The target is a bacterial protein containing a fluoroacetyl-CoA-specific thioesterase-like domain: METGLTYTSTVTVSEENIAATMGSGDLEVFATPAMVALMENAAMNAVVGELPEGATTVGAMMNTTHIKPSAMGDTVSATAVLKEVEGRKLTFEVHAKDSKGVIGEGMHVRYIVDREKFMSKLS

The starting design is a 71-residue minibinder: SKELERIMADYLEALEAAEDEDEVEDALAKAYYRFEKELEKTGDQEAWNEYMAWLFKQYEEALERVEERNS

Structure prediction before any mutation:
Amino acid sequence: METGLTYTSTVTVSEENIAATMGSGDLEVFATPAMVALMENAAMNAVVGELPEGATTVGAMMNTTHIKPSAMGDTVSATAVLKEVEGRKLTFEVHAKDSKGVIGEGMHVRYIVDREKFMSKLS
Amino acid sequence: SKELERIMADYLEALEAAEDEDEVEDALAKAYYRFEKELEKTGDQEAWNEYMAWLFKQYEEALERVEERNS
């Protein structure tokens, strides 16, 4: 698996992903947890095609800013870039943008793990 | 919290008892979901990052132990 793998995930700000609905605030703006989920989705997809058979990745660290609100109806994108591979540990740079520019950026870590073991422990 | 301490102790016990990679992976998966569920209650990302770093450090060490045992 080589560094530089990248993916961009996109979502429209809507009633399902605003702070008021998700409970992270009382405003009708794109929720921080929704931005984080979008960043994680981008990182997961950046590497999914390069994983060994029977493997998946799970999140182990997220450290990002969320510096600007995004209005209902805006488009938000999150991009992840694989920067470091240390055995099973994958380190990504992540950033998110809306129509007005960067709204958050940071670092994310995922670990390659056994898919069946993780699915068998879901409660 | 008391629940987090219990999760840590159960995890370490399972890792110590693990005899192969399969059992290490099983212990990791169980502990990960227990930590995730408990830490979700607080929404504290920095705490999440710290507990997960510890969890995966123990995982890597346990994998090394079983690999040496079985080499």

The site on the target combines strand residues (Val58 through Met62, Tyr111, Val113 and Asp114), helical residues (Lys117, Phe118, Lys121 and Leu122) and Arg88 on a loop. The binder's second helix lies mainly against the helical part, while its third helix covers the strands, and both reach Arg88.

All structures and binding outcomes here are computed predictions, not assay results. Each variant carries one or more swaps in the binder and is compared with the parent, the best design up to that point.

We begin with leucine 28 to phenylalanine, and honestly, the mutant looks like a large step backward in predicted binding. In the parent, this second-helix leucine rests against the target's Phe118. With phenylalanine there is no reliable model of the complex, so we cannot inspect new contacts. The larger, rigid ring may simply not fit.

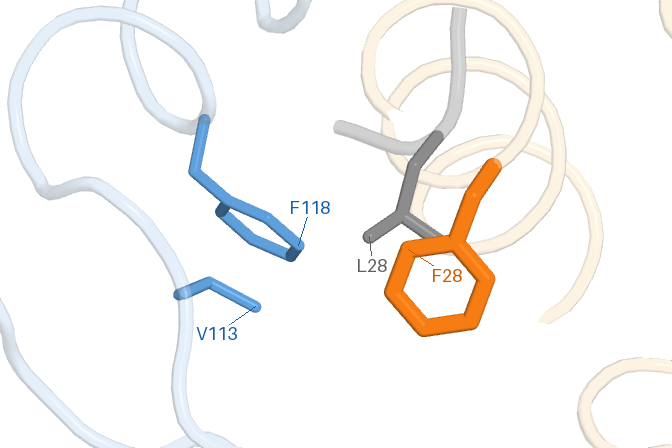
Leucine 28 to phenylalanine beside the target's Val113 and Phe118, with the old side chain gray, the new one orange and target residues blue. These views use one predicted model apiece and draw its polar contacts as dashes; the text goes by what most predictions agree on, which may be fewer bonds.

Next is alanine 29 to valine; predicted target binding is diminished. The alanine nestles against the target's Lys117, Phe118 and Lys121. Valine keeps those neighbors, but the binder's Asp26 loses its salt bridge to Lys121, and its Lys30 loses contact with the same lysine. The extra bulk probably nudges Lys121 away from these partners.

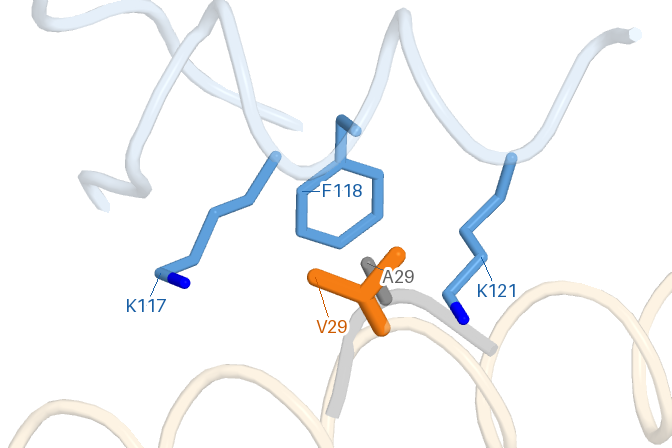
Alanine 29 to valine, with the target's Lys117, Phe118 and Lys121.

As for glutamate 25 to isoleucine with glutamine 45 to leucine, the binder is predicted to end up binding worse. The glutamate pairs with the target's Arg88 and touches Asp114, whereas the uncharged isoleucine leans on Lys117. The bridge from binder Asp26 to target Lys121 disappears too. Position 45 only grazes the target's Met62 with either side chain, so lost charge pairing is the likelier cause, although the swaps are not tested separately.

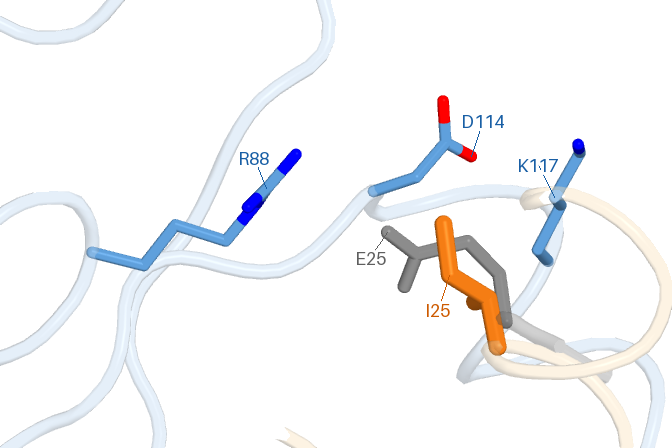
Glutamate 25 to isoleucine, with the target's Arg88, Asp114 and Lys117.

The alanine 29 to isoleucine change badly hurts predicted binding. Where alanine sits snugly against the target's helix, isoleucine yields no trustworthy bound structure. It is larger than valine and fares worse, which suggests that space here is tight.

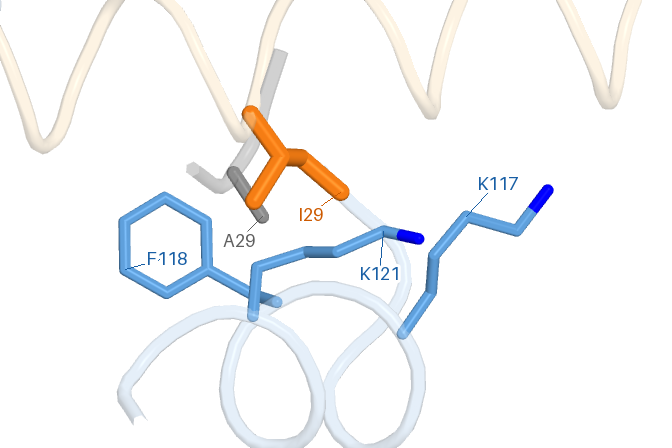
Alanine 29 to isoleucine, with the target's Lys117, Phe118 and Lys121.

Given aspartate 22 to tyrosine, computed binding to the target drops. The aspartate, early in the second helix, forms a salt bridge with the target's Lys117. Tyrosine hydrogen-bonds to that lysine and lies against it. A bulky ring may be a poor trade for a short polar group here, even though contact survives.

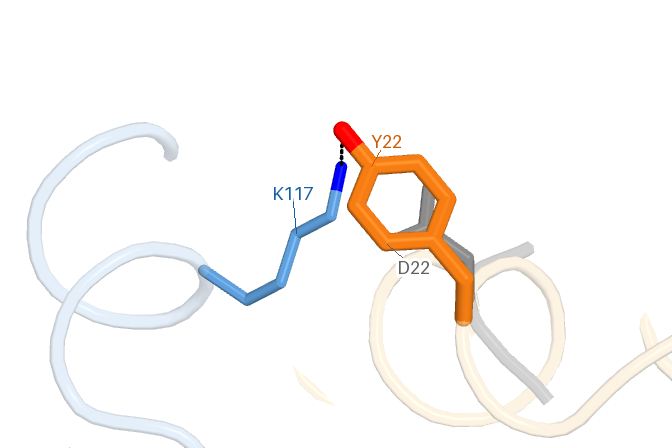
Aspartate 22 to tyrosine, with the target's Lys117.

Glutamate 25 to aspartate: predicted binding improves over the parent. The swap keeps the negative charge and shortens the side chain by one carbon. In this model the salt bridge to the target's Arg88 is gone, and the aspartate sits near the similarly charged Asp114 of the target. Both changes look unfavorable, so the contacts do not explain the gain. This variant becomes the parent.

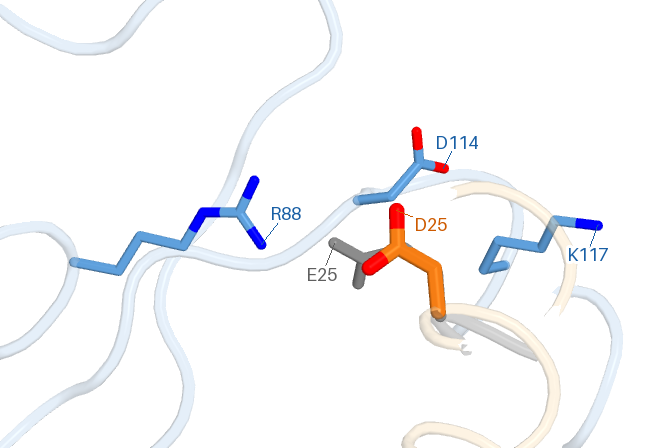
Glutamate 25 to aspartate, with the target's Arg88, Asp114 and Lys117.

Honestly, the aspartate 20 to serine mutant looks like a wash in the prediction. This position lies in a binder loop, and neither side chain makes lasting contact with the target, which probably accounts for the indifference. The parent keeps Asp20.

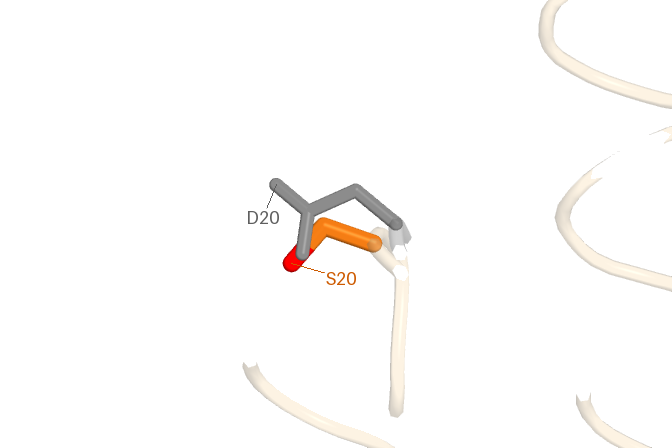
Aspartate 20 to serine, with no target residue near enough to draw.

Now take tyrosine 32 to isoleucine, tryptophan 48 to histidine and glutamate 60 to lysine together; predicted binding is sharply diminished. In the parent, Tyr32 lies against the target's Val58 and Phe118 and hydrogen-bonds to the backbone of Gly59. Binder Trp48 also covers that glycine, and binder Glu60 hydrogen-bonds to the target's Tyr111. The variant cannot be placed on the target with any certainty. It removes a hydroxyl, shrinks the aromatic surface and reverses a charge, and any of these could be responsible.

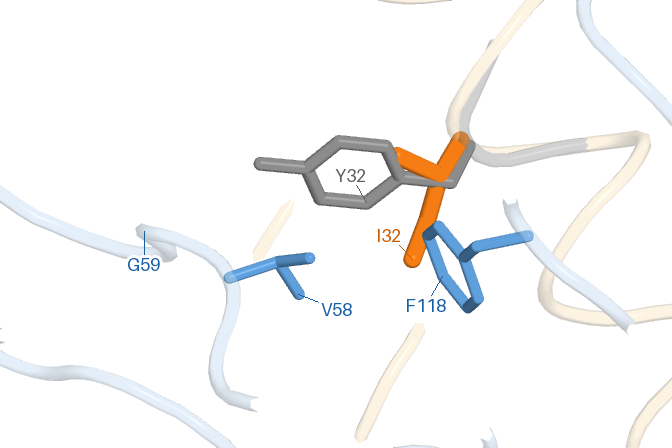
Tyrosine 32 to isoleucine, laid onto the parent's pose, with the target's Val58, Gly59 and Phe118.

As for aspartate 22 to serine, lysine 30 to aspartate and tyrosine 33 to isoleucine, the binder ends up with better predicted binding. Ser22 replaces the salt bridge to the target's Lys117 with a hydrogen bond, and binder Asp26 also loses a bridge to that lysine. Position 30 still touches the target's Lys121, now offering an opposite charge instead of a like one. Ile33 contacts the target's Lys121 and Leu122, where the parent's tyrosine rests on Leu122. Less repulsion and a neater hydrophobic fit may outweigh the lost bridges, but no single swap can take the credit. All three pass into the new parent.

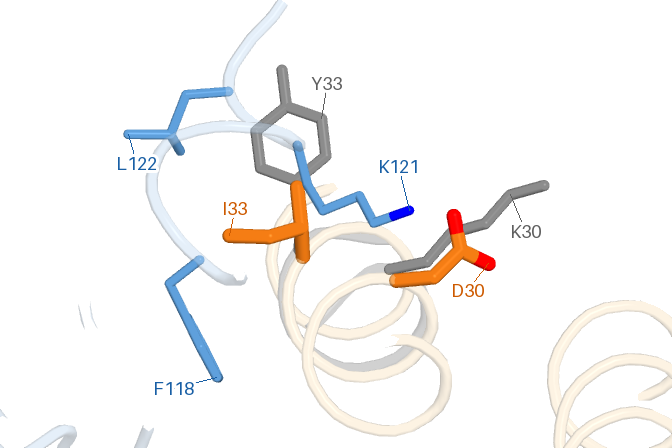
Tyrosine 33 to isoleucine and lysine 30 to aspartate, with the target's Phe118, Lys121 and Leu122.

Changing glutamate 60 to isoleucine and leucine 63 to tyrosine hurts modelled binding. On the third helix, Ile60 still touches the target's Tyr111 but cannot hydrogen-bond to it as glutamate does. Tyr63, like the leucine, rests on the target's Arg88, while binder Glu21 loses its salt bridge to that arginine. Packing remains as polar interactions vanish, a plausible reason for the decline.

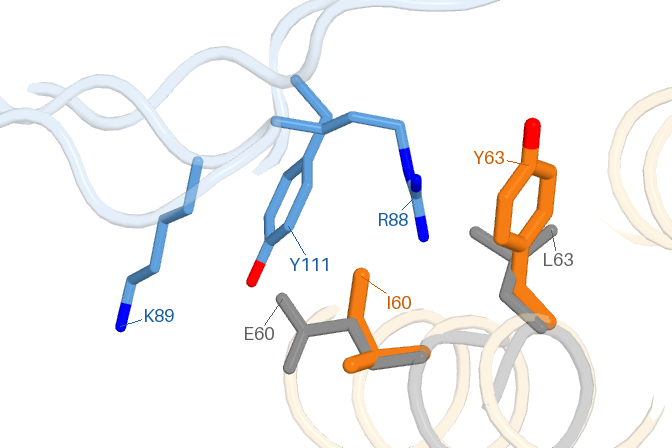
Glutamate 60 to isoleucine and leucine 63 to tyrosine, with the target's Arg88, Lys89 and Tyr111.

Given aspartate 26 to glycine, phenylalanine 56 to tyrosine and tyrosine 59 to leucine, expected binding drops steeply. The parent uses Asp26 to pair with the target's Lys121, Phe56 to cover its Ala60 and Tyr111, and Tyr59 to hydrogen-bond to its Arg88. No dependable complex emerges for the variant. Glycine removes a charge and may loosen the helix, and a hydroxyl at position 56 may be hard to bury, but we cannot separate these effects from the change at 59.

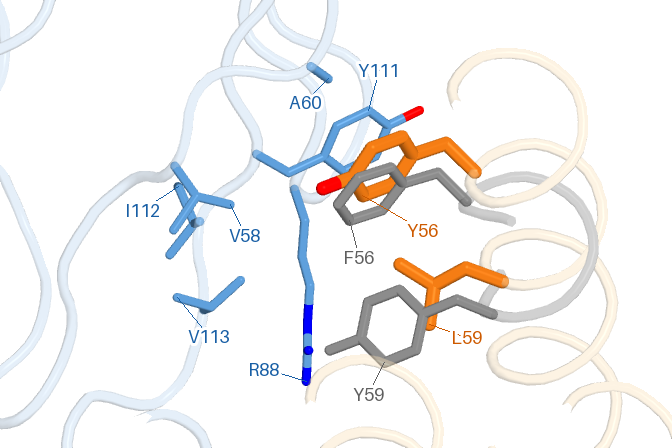
Phenylalanine 56 to tyrosine and tyrosine 59 to leucine, with target residues including Ala60, Arg88 and Tyr111.

Alanine 29 to leucine: predicted binding deteriorates severely versus the parent. The alanine's close fit against the target's helix gives way to an uncertain binding arrangement. Leucine suits helices well, unlike the beta-branched valine and isoleucine, so excess size is the simplest explanation covering all three.

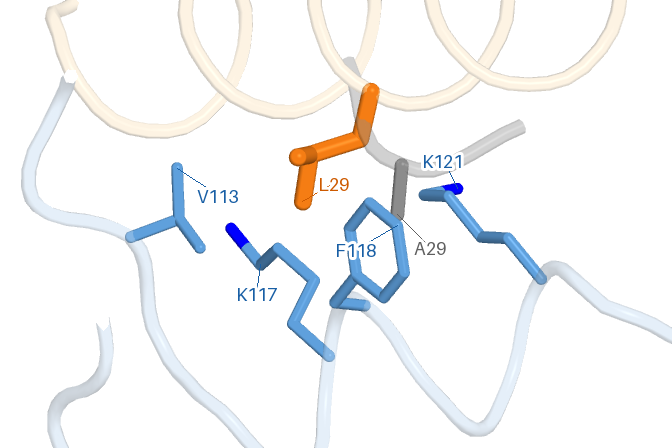
Alanine 29 to leucine, with the target's Val113, Lys117, Phe118 and Lys121.

The mutant combining tryptophan 48 to phenylalanine with tyrosine 59 to methionine honestly looks like an improvement in predicted binding. In this parent the tryptophan only skims the target's Gly59, Ala60 and Met61, whereas phenylalanine settles onto Gly59 and Ala60. Methionine gives up the tyrosine's hydrogen bond to the target's Arg88, but stays against that residue and also reaches Tyr111. A smaller ring and a flexible chain may follow the surface more closely, though their separate contributions are unknown. Both swaps are carried forward.

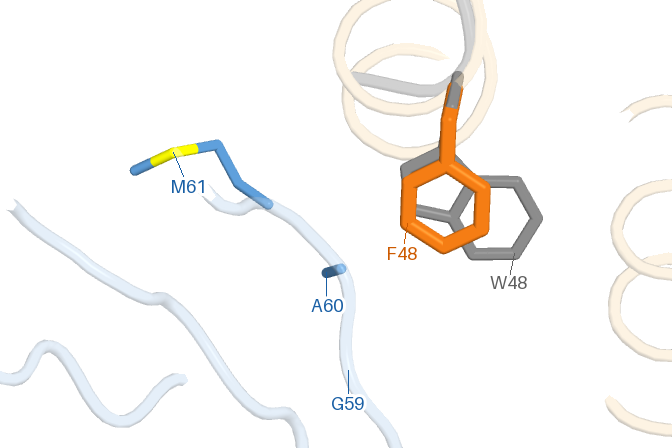
Tryptophan 48 to phenylalanine, with the target's Gly59, Ala60 and Met61.

Consider asparagine 49 to aspartate; computed target binding is greatly diminished. The asparagine lies on the target's Met61 and hydrogen-bonds to the backbone of Met62, while aspartate merely brushes Ala60 and Met61. The loss spreads: binder Met52 and Phe56 leave target Ala60, and binder Tyr32 no longer packs against target Gly59. New polar links, from binder Asp26 to target Lys117 and from binder Glu60 to the backbone of target Arg88, do not compensate. Asparagine's side chain can donate a hydrogen bond and aspartate's cannot, so the amide probably anchors the third helix to the strand.

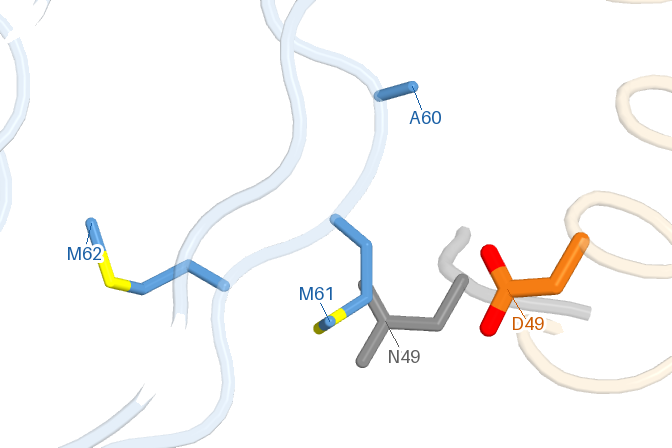
Asparagine 49 to aspartate, with the target's Ala60, Met61 and Met62.

As for isoleucine 33 to phenylalanine with glutamine 45 to arginine, the binder is expected to bind worse. Phe33 meets the same target residues as isoleucine, namely Phe118, Lys121 and Leu122. Arg45 lies against the target's Val36 and Met62, where glutamine hardly reaches Met62. The contacts give no clear reason for the loss, and show that touching more of the target need not help.

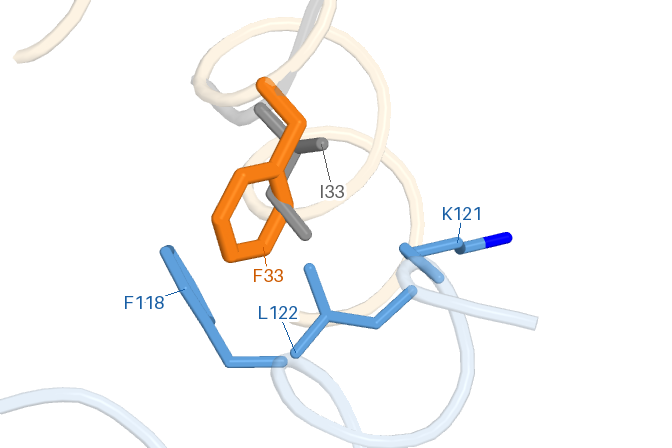
Isoleucine 33 to phenylalanine, with the target's Phe118, Lys121 and Leu122.

Changing aspartate 26 to glutamate and methionine 59 to glutamine greatly hurts predicted binding. Glu26 preserves the salt bridge to the target's Lys121, but Gln59 loses methionine's contact with the target's Tyr111 and scarcely meets Arg88. Binder Glu60 also loses its hydrogen bond to Tyr111, and binder Ala29 parts from Lys121. A polar amide may be a poor substitute for methionine here, although the longer acid at 26 could also shift the fit.

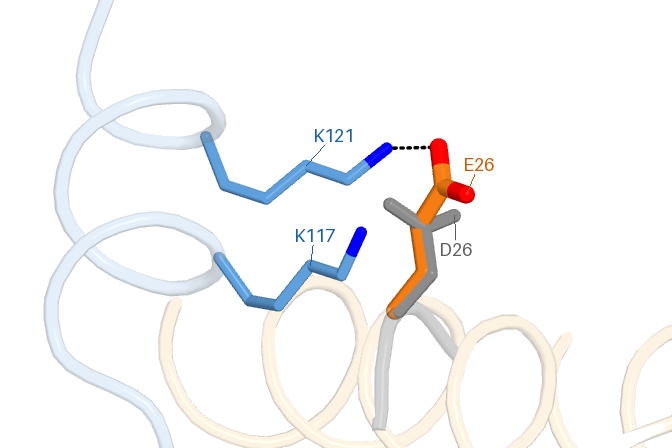
Aspartate 26 to glutamate, with the target's Lys117 and Lys121.

The best design overall carries Ser22, Asp25, Asp30, Ile33, Phe48 and Met59, and is predicted to bind far better than the start: SKELERIMADYLEALEAAEDESEVDDALADAYIRFEKELEKTGDQEAFNEYMAWLFKQMEEALERVEERNS

Its interface is modelled with confidence, and in this complex binder Asp25 does form a salt bridge with the target's Arg88, while remaining close to Asp114.

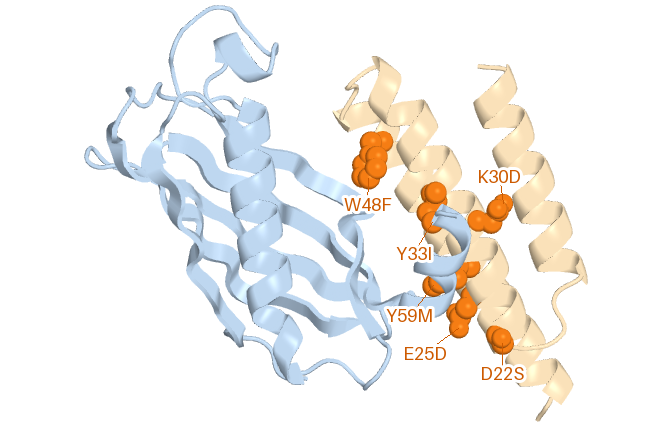
The whole final complex, with the target pale blue, the binder pale orange and side chains that differ from the start as orange spheres.

Against the target's helix, the predictions favor a compact hydrophobic patch edged by short acidic or polar side chains. Binder position 29 should stay as small as alanine, with Tyr32 spanning target Phe118 and the Gly59 backbone, and with leucine preferred to phenylalanine at 28. Binder Asp26 pairs with target Lys121, and Ser22, Asp30 and Ile33 are favored as a set. Near target Arg88, the favored design has acids at 21 and 25, with aspartate preferred at 25.

Along the target's strands, the predictions favor the binder's Asn49 amide against the Met62 backbone, hydrophobic cover from its Phe48, Met52, Phe56 and Met59, and a hydrogen bond from its Glu60 to target Tyr111. They argue most clearly against added bulk at 28 or 29, aspartate at 49 and tyrosine at 22. More tentatively, since the evidence comes from combined swaps, they discourage removing the acids at 25, 26 or 60 and placing glutamine at 59.